Scientist: The target is an ASCH domain-containing protein from Enterobacterales.

Target sequence: MKEILISIKPKYISQILKGNKTIELRKKVGRFFMPNAEIYLYSSSPVKALVAKARIKDVEKVTLKDLNERKADILKAACISEDDFDVYYNGCDSSYLIYLEGVVLFERPLSLAELRHYGFTPPQSFCYLDNELHSFLVAEGLI

Starting nanobody: QVQLQESGGGLVQPGGSLRLSCAASGTDFSLIFMGWYRQAPGKERELVASILPDGIAKYAESVEGRFTISRDNVKNTLYLQMNSLKPEDTAMYYCRDDKSGSWGQGTQVTVSS

Backbone model:
């Protein structure tokens, strides 16, 4: 099972850390997005840091019809405005709901500058954690 | 280049309080994530508390409930409110811009009767 590193905008990272956001929305996922997968939360620009880890509770593929029928509940759990939701899903016919649990804030953020020493390049959406970066996280006592 | 200046250290009796300040310049303070670290004589420097740009904080177990990290993005200043101070809190205290890795000069805190 591969460990996932996911890029998320700082405002949504804040909501995950506060316990308000329990669902991450994606148009596409990788094959290792499955229950019990470890997922590392990279706060994108302007923060540019790895800040926390979580676990995937479940991954649910849904149609646009399902999205619209459940819209109010999804907006609340994903902490996304209706306007941003509508823009994001314009022209989409399906989506993935990634249920997050077990969120743990790191003792300190790891900056992009530190991560680059281990060959890290910020993904547009997600990447899988390689052995060198994993070893660094262990050495820092973060996992 | 980031410049950090700590202040507010001093001598205090056990159970007392101190407030440390760290003035930052040479960066957009609203974008950085910062921490307070301390080093007692003969010991390794250790993280005391860290804070994200939005104010979400994390504390070392030894200081949780007694210390509060905060930031003022208007004054470009990081704070550490230290309450219920103990002799084991005696150390040189440093602020750090964890985004760039830049350190302040440090301010001494001494807790003794």

Colleague: All structures and outcomes here are computed predictions, plausible but not verified by measurement.

Scientist: Numbering sequentially along each chain, the first candidate has F33I in CDR1, S50Y in CDR2 and R96I in CDR3. What happens?

Colleague: Predicted binding is improved, and this becomes the template. S50 hydrogen-bonds to the backbone of target E107 and touches R108. Y50 bonds to the backbone of target F106 instead and lies against L105, R108 and P109. I33 keeps target V47 and P109 but gives up A49 and S111. R96I removes a positive charge near target R108, and binder K58 gains a salt bridge to target E107. Broader packing and less repulsion may both help, but no swap is isolated.

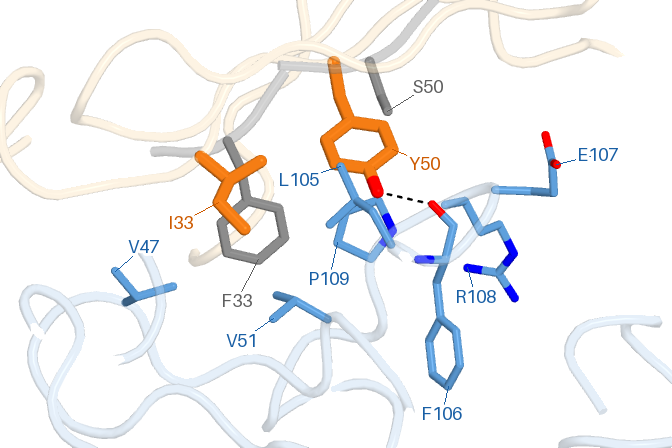
S50Y and F33I near target V47 and L105 to P109, with old side chains gray, new ones orange and target residues blue. These views use one predicted model apiece and draw its polar contacts as dashes; a bond that most other predictions lack is treated as absent in the text.

Scientist: What about Y50W with D98N in CDR3?

Colleague: That is a predicted gain, and both swaps enter the template. W50 keeps the tyrosine's contacts, reaches target V51 and adds a hydrogen bond to the E107 backbone. Binder residue 98 rests on target P109 either way. The larger ring plausibly fills this patch better, although losing the aspartate's charge could also contribute.

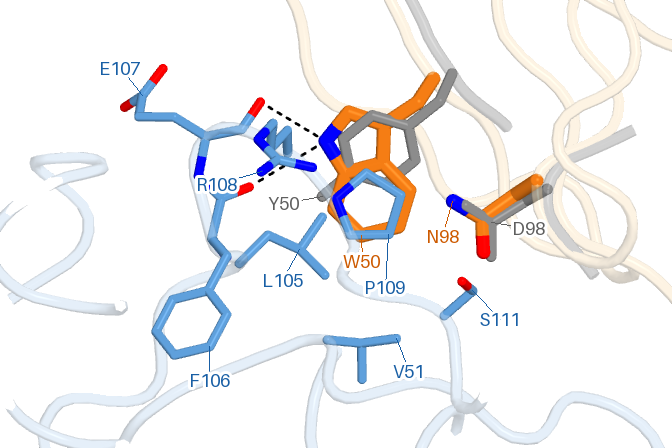
Y50W and D98N beside target V51, F106, E107 and P109.

Scientist: And I33W, W50S and N98F together?

Colleague: They are predicted to be severely damaging. In the template, all three positions touch target P109, with I33 also on target V47. The candidate has no reliable placement, so its contacts are unknown. Adding bulk at two sites while removing it at another may spoil the fit around that proline.

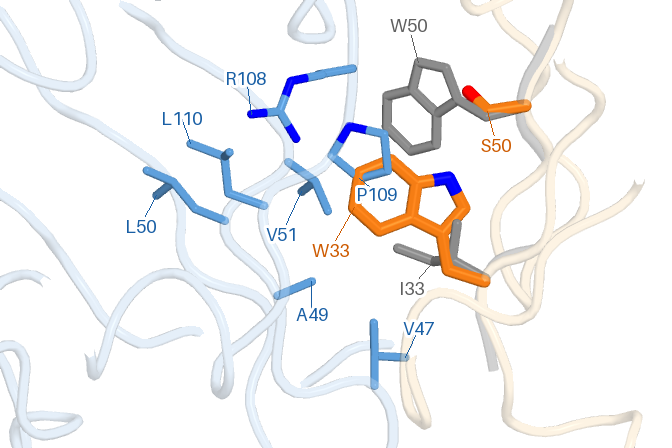
I33W and W50S laid onto the template's pose, near target V47, V51 and P109.

Scientist: How does W50S fare with N98D?

Colleague: It is far inferior by the score. Serine only grazes target P109, losing the tryptophan's broad packing and backbone hydrogen bonds. D98 still meets that proline, and a new salt bridge from binder D54 to target K18 does not compensate. Since the first candidate also carries D98, the missing ring is the likelier cause.

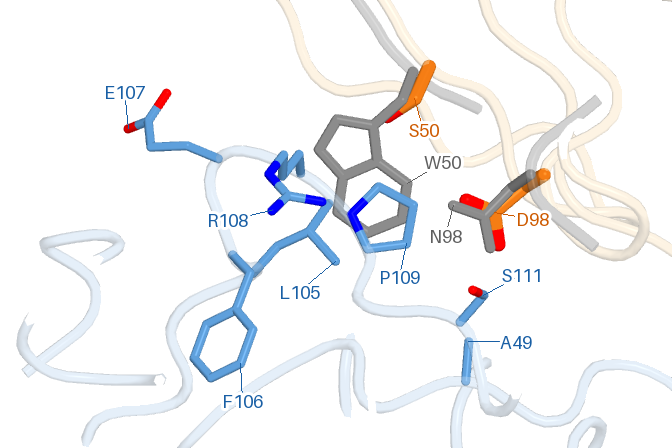
W50S and N98D with target L105 to P109 and S111.

Scientist: Suppose the swaps are L31Y in CDR1 and Y59Q in CDR2.

Colleague: Predicted binding is essentially unchanged, so the template stays. Y31 sits against target P46 as leucine does, and Q59 loses only a glancing touch on target E107. Both positions appear to allow some variety.

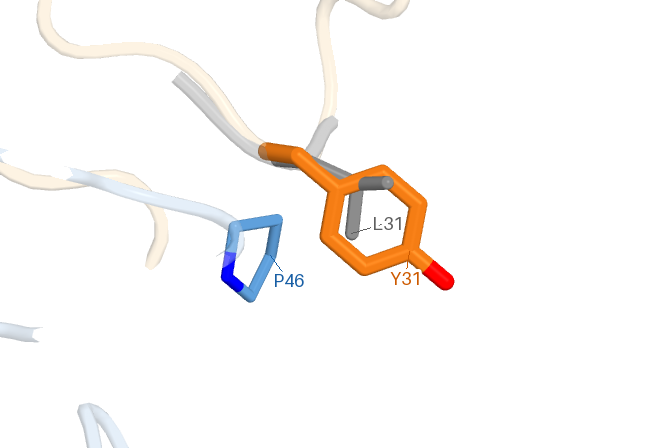
L31Y next to target P46.

Scientist: What do I33W and N98F do with W50 left in place?

Colleague: They bring a large predicted loss. No dependable arrangement emerges to show what replaces the contacts of I33 with target V47 and P109, or of binder N98 with that proline. Keeping W50 is not enough to rescue this pair, perhaps because the added rings crowd the site.

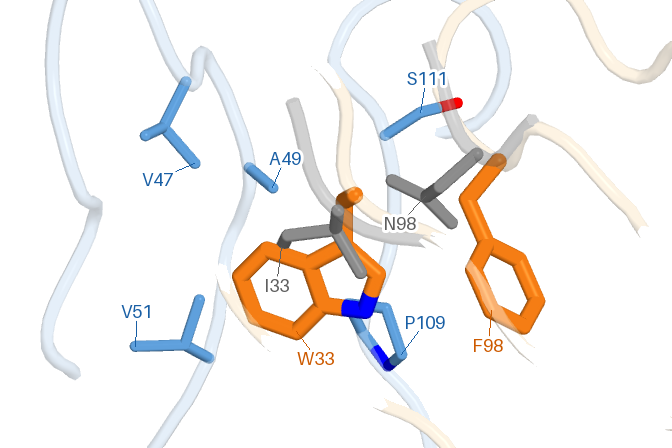
I33W and N98F near target V47, P109 and S111.

Scientist: And W50S with N98F, keeping I33?

Colleague: Predicted binding is sharply reduced, and the nanobody's position becomes uncertain. Serine cannot span target V51, L105, R108 and P109 as tryptophan does. That is a likely cost, but the phenylalanine's share cannot be separated.

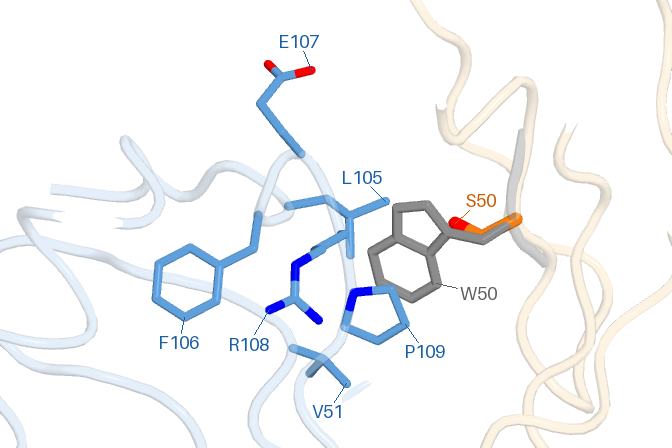
W50S superimposed on the template's pose, beside target V51 and L105 to P109.

Scientist: The next candidate combines I33F and W50S with K99S in CDR3.

Colleague: By the score it is much inferior, and its contacts cannot be trusted. K99S removes a positive charge near target K48, which might be expected to help. Any such benefit seems outweighed by returning binder positions 33 and 50, both against target P109, to their starting residues.

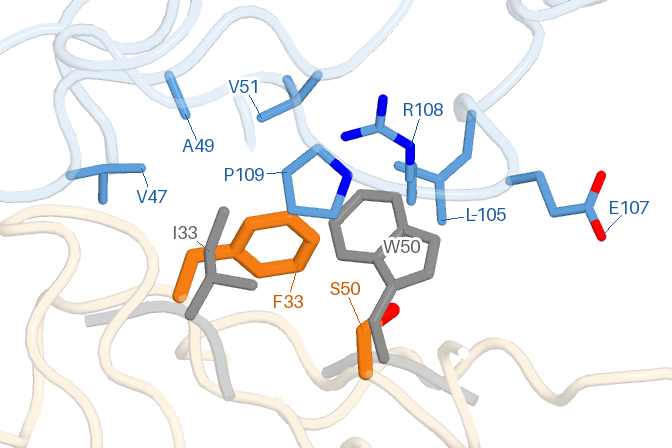
W50S and I33F among target V47, V51, L105 and P109.

Scientist: What follows from L31A plus D54I in CDR2?

Colleague: A predicted loss. A31 still touches target P46, though alanine offers less surface than leucine. I54 leans on target S14 but cannot make the aspartate's hydrogen bond to it. Either the smaller side chain or the lost polar partner could be responsible.

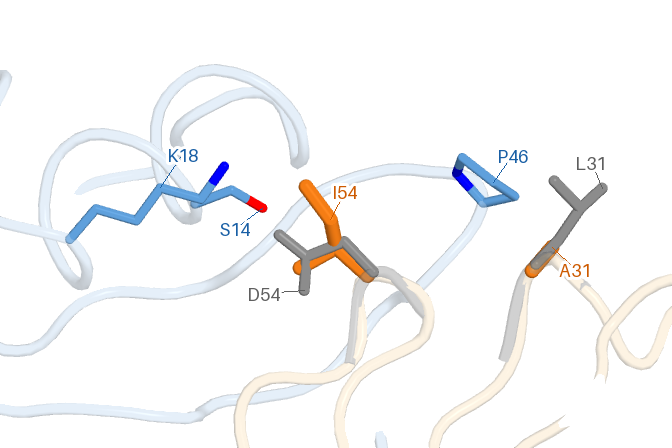
L31A and D54I with target S14, K18 and P46.

Scientist: How about W50S, D54E and K99L?

Colleague: The combination is predicted to be highly damaging. E54 keeps the charge of the aspartate that bonds to target S14, and L99 removes the like charge near target K48, but the complex is too uncertain to show what either does. Losing the W50 ring is again the simplest suspect.

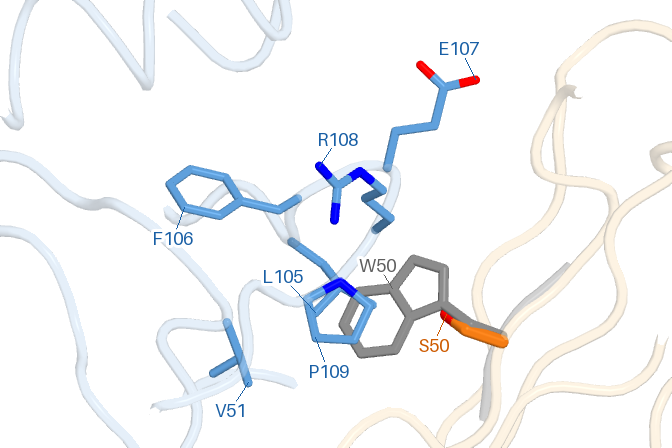
W50S near target V51, L105, R108 and P109.

Scientist: What if K58R in CDR2 accompanies I33W and N98F?

Colleague: Predicted binding is greatly reduced. K58 lies along target L105 and E107 and pairs with the glutamate's charge. With no credible placement, it is unclear whether arginine does the same. The other two swaps already give a large loss without it, so this says little about R58.

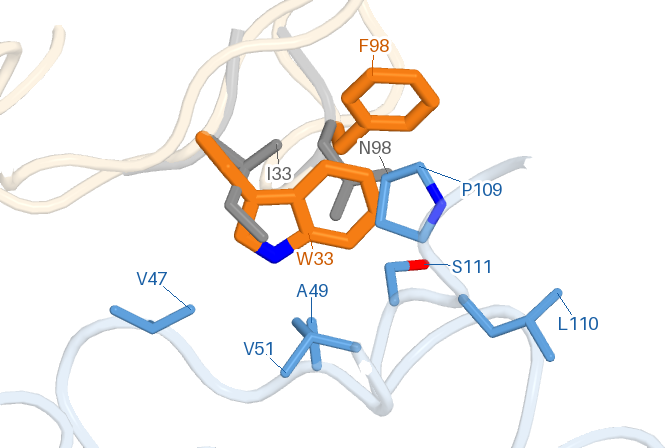
I33W and N98F overlaid on the template's pose, by target V47, P109 and S111.

Scientist: And I33L, K58V and K99A?

Colleague: That candidate is inferior by the score. L33 keeps the contacts with target V47 and P109. V58 still touches target L105 and E107 but cannot form the salt bridge. A99 sheds the charge near target K48 and only brushes P46 and V47, while binder N98 shifts from target P109 to S111. The lost salt bridge is one plausible cause among several.

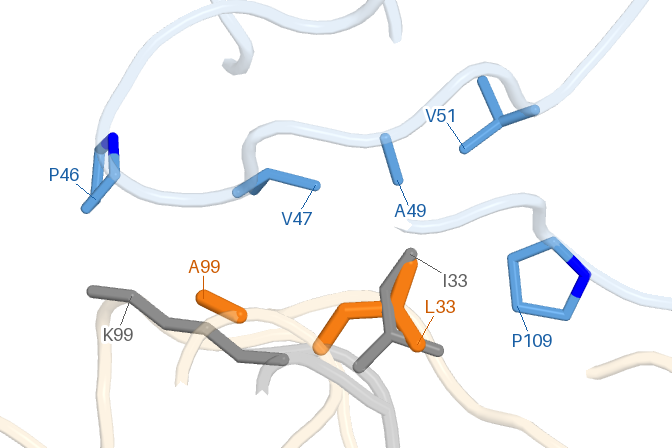
I33L and K99A beside target P46, V47 and P109.

Scientist: What is predicted for D54Y, Y59W and K99Q?

Colleague: A large loss. Y54 exchanges the hydrogen bond to target S14 for packing against P10, K11 and S14. W59, like the tyrosine before it, hardly reaches target E107. Q99 drops the like charge and bonds to the backbone of target P46. The lost S14 bond may matter, but these contacts do not explain so steep a fall.

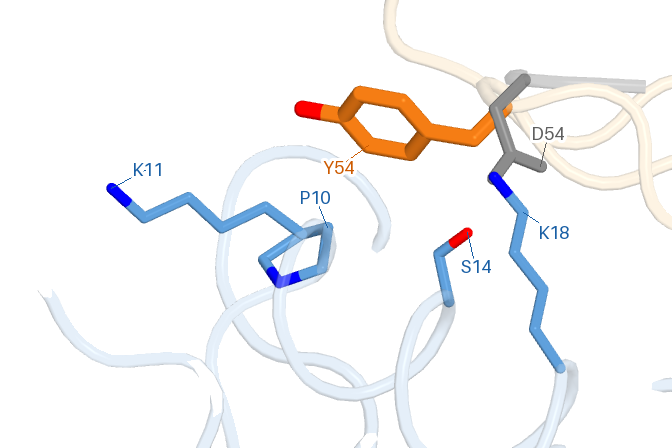
D54Y with target P10, K11, S14 and K18.

Scientist: Take W50S and N98F with G101Q in CDR3.

Colleague: This is predicted to be strongly damaging. Unlike glycine, Q101 engages the target, bonding to S111 and touching E114. F98 rests on target P109, so a ring can fit there in this setting. But S50 makes no lasting contact, and binder K58 loses its salt bridge. The new contacts apparently cannot replace those.

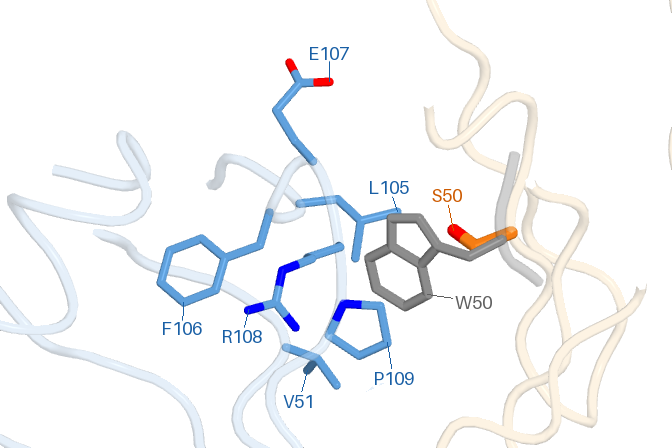
W50S alongside target V51 and L105 to P109.

Scientist: How do D54Y, K58R and N98V compare with the template?

Colleague: They are far inferior by the score. Y54 again trades its hydrogen bond for packing around target S14. R58 bonds to the backbone of target L105 and touches E107, but lacks the salt bridge despite keeping the charge. V98 stays on target P109. The lost polar pairings may be the cost, though no single swap can be blamed.

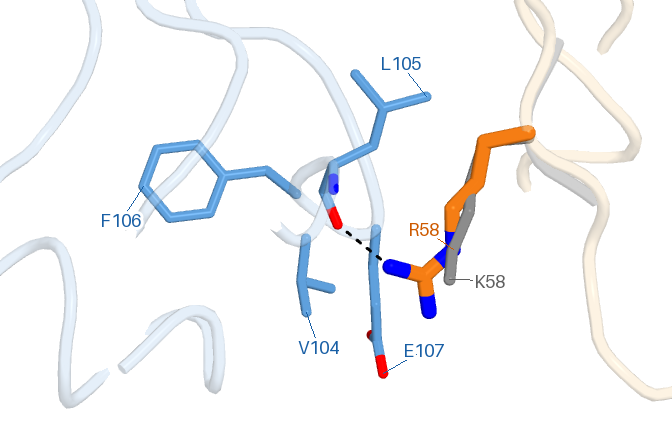
K58R next to target V104 to E107.

Scientist: And I33W with P53F in CDR2?

Colleague: Predicted binding is much reduced. I33 and P53 both sit against target V47, and with large rings in their places the nanobody has no convincing position. Crowding is a reasonable guess, and removing the proline might also reshape the loop.

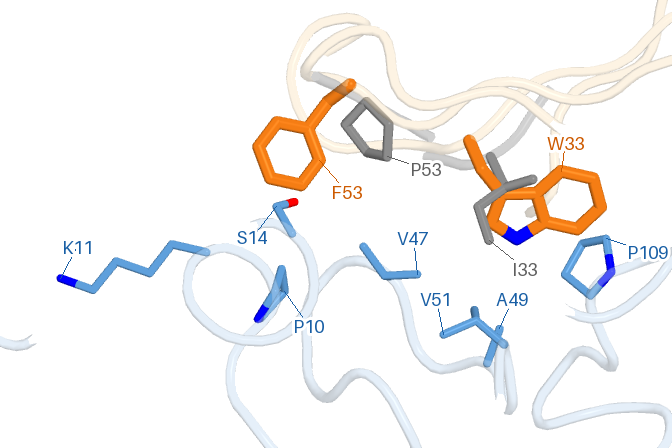
I33W and P53F near target S14, V47 and P109.

Scientist: Which design comes out best overall?

Colleague: The second candidate, which carries F33I, S50W, R96I and D98N relative to the start. It is far superior to the start by the score, and its interface is predicted with confidence.

Final sequence: QVQLQESGGGLVQPGGSLRLSCAASGTDFSLIIMGWYRQAPGKERELVAWILPDGIAKYAESVEGRFTISRDNVKNTLYLQMNSLKPEDTAMYYCIDNKSGSWGQGTQVTVSS

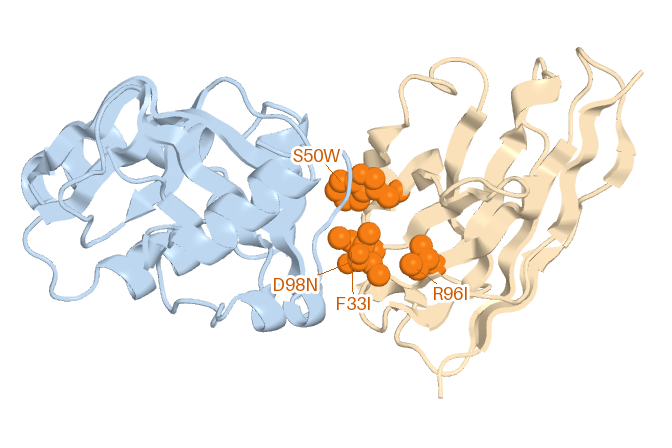
The whole final complex, with the target pale blue, the binder pale orange and side chains that differ from the start as orange spheres.

Scientist: So what does this target want from a binder?

Colleague: The predictions favor a large aromatic residue at binder position 50, preferably tryptophan, covering target V51, L105, R108 and P109 while bonding to the backbone of F106 and E107. Around it they favor modest side chains, with binder I33 and P53 on target V47, and binder I33 and N98 on target P109. An uncharged residue at binder position 96 avoids a like charge near target R108.

The modelled interface also pairs binder K58 with target E107 and binder D54 with target S14, while binder I56 covers the target helix at S14, L17 and K18. Binder positions 31 and 59 look more permissive.

The predictions disfavor serine at 50, tryptophan at 33 and, less clearly, phenylalanine at 98. They also argue against trading the polar pairings at 54 and 58 for packing alone. Because the swaps all come in combinations, these preferences are inferred from recurring patterns.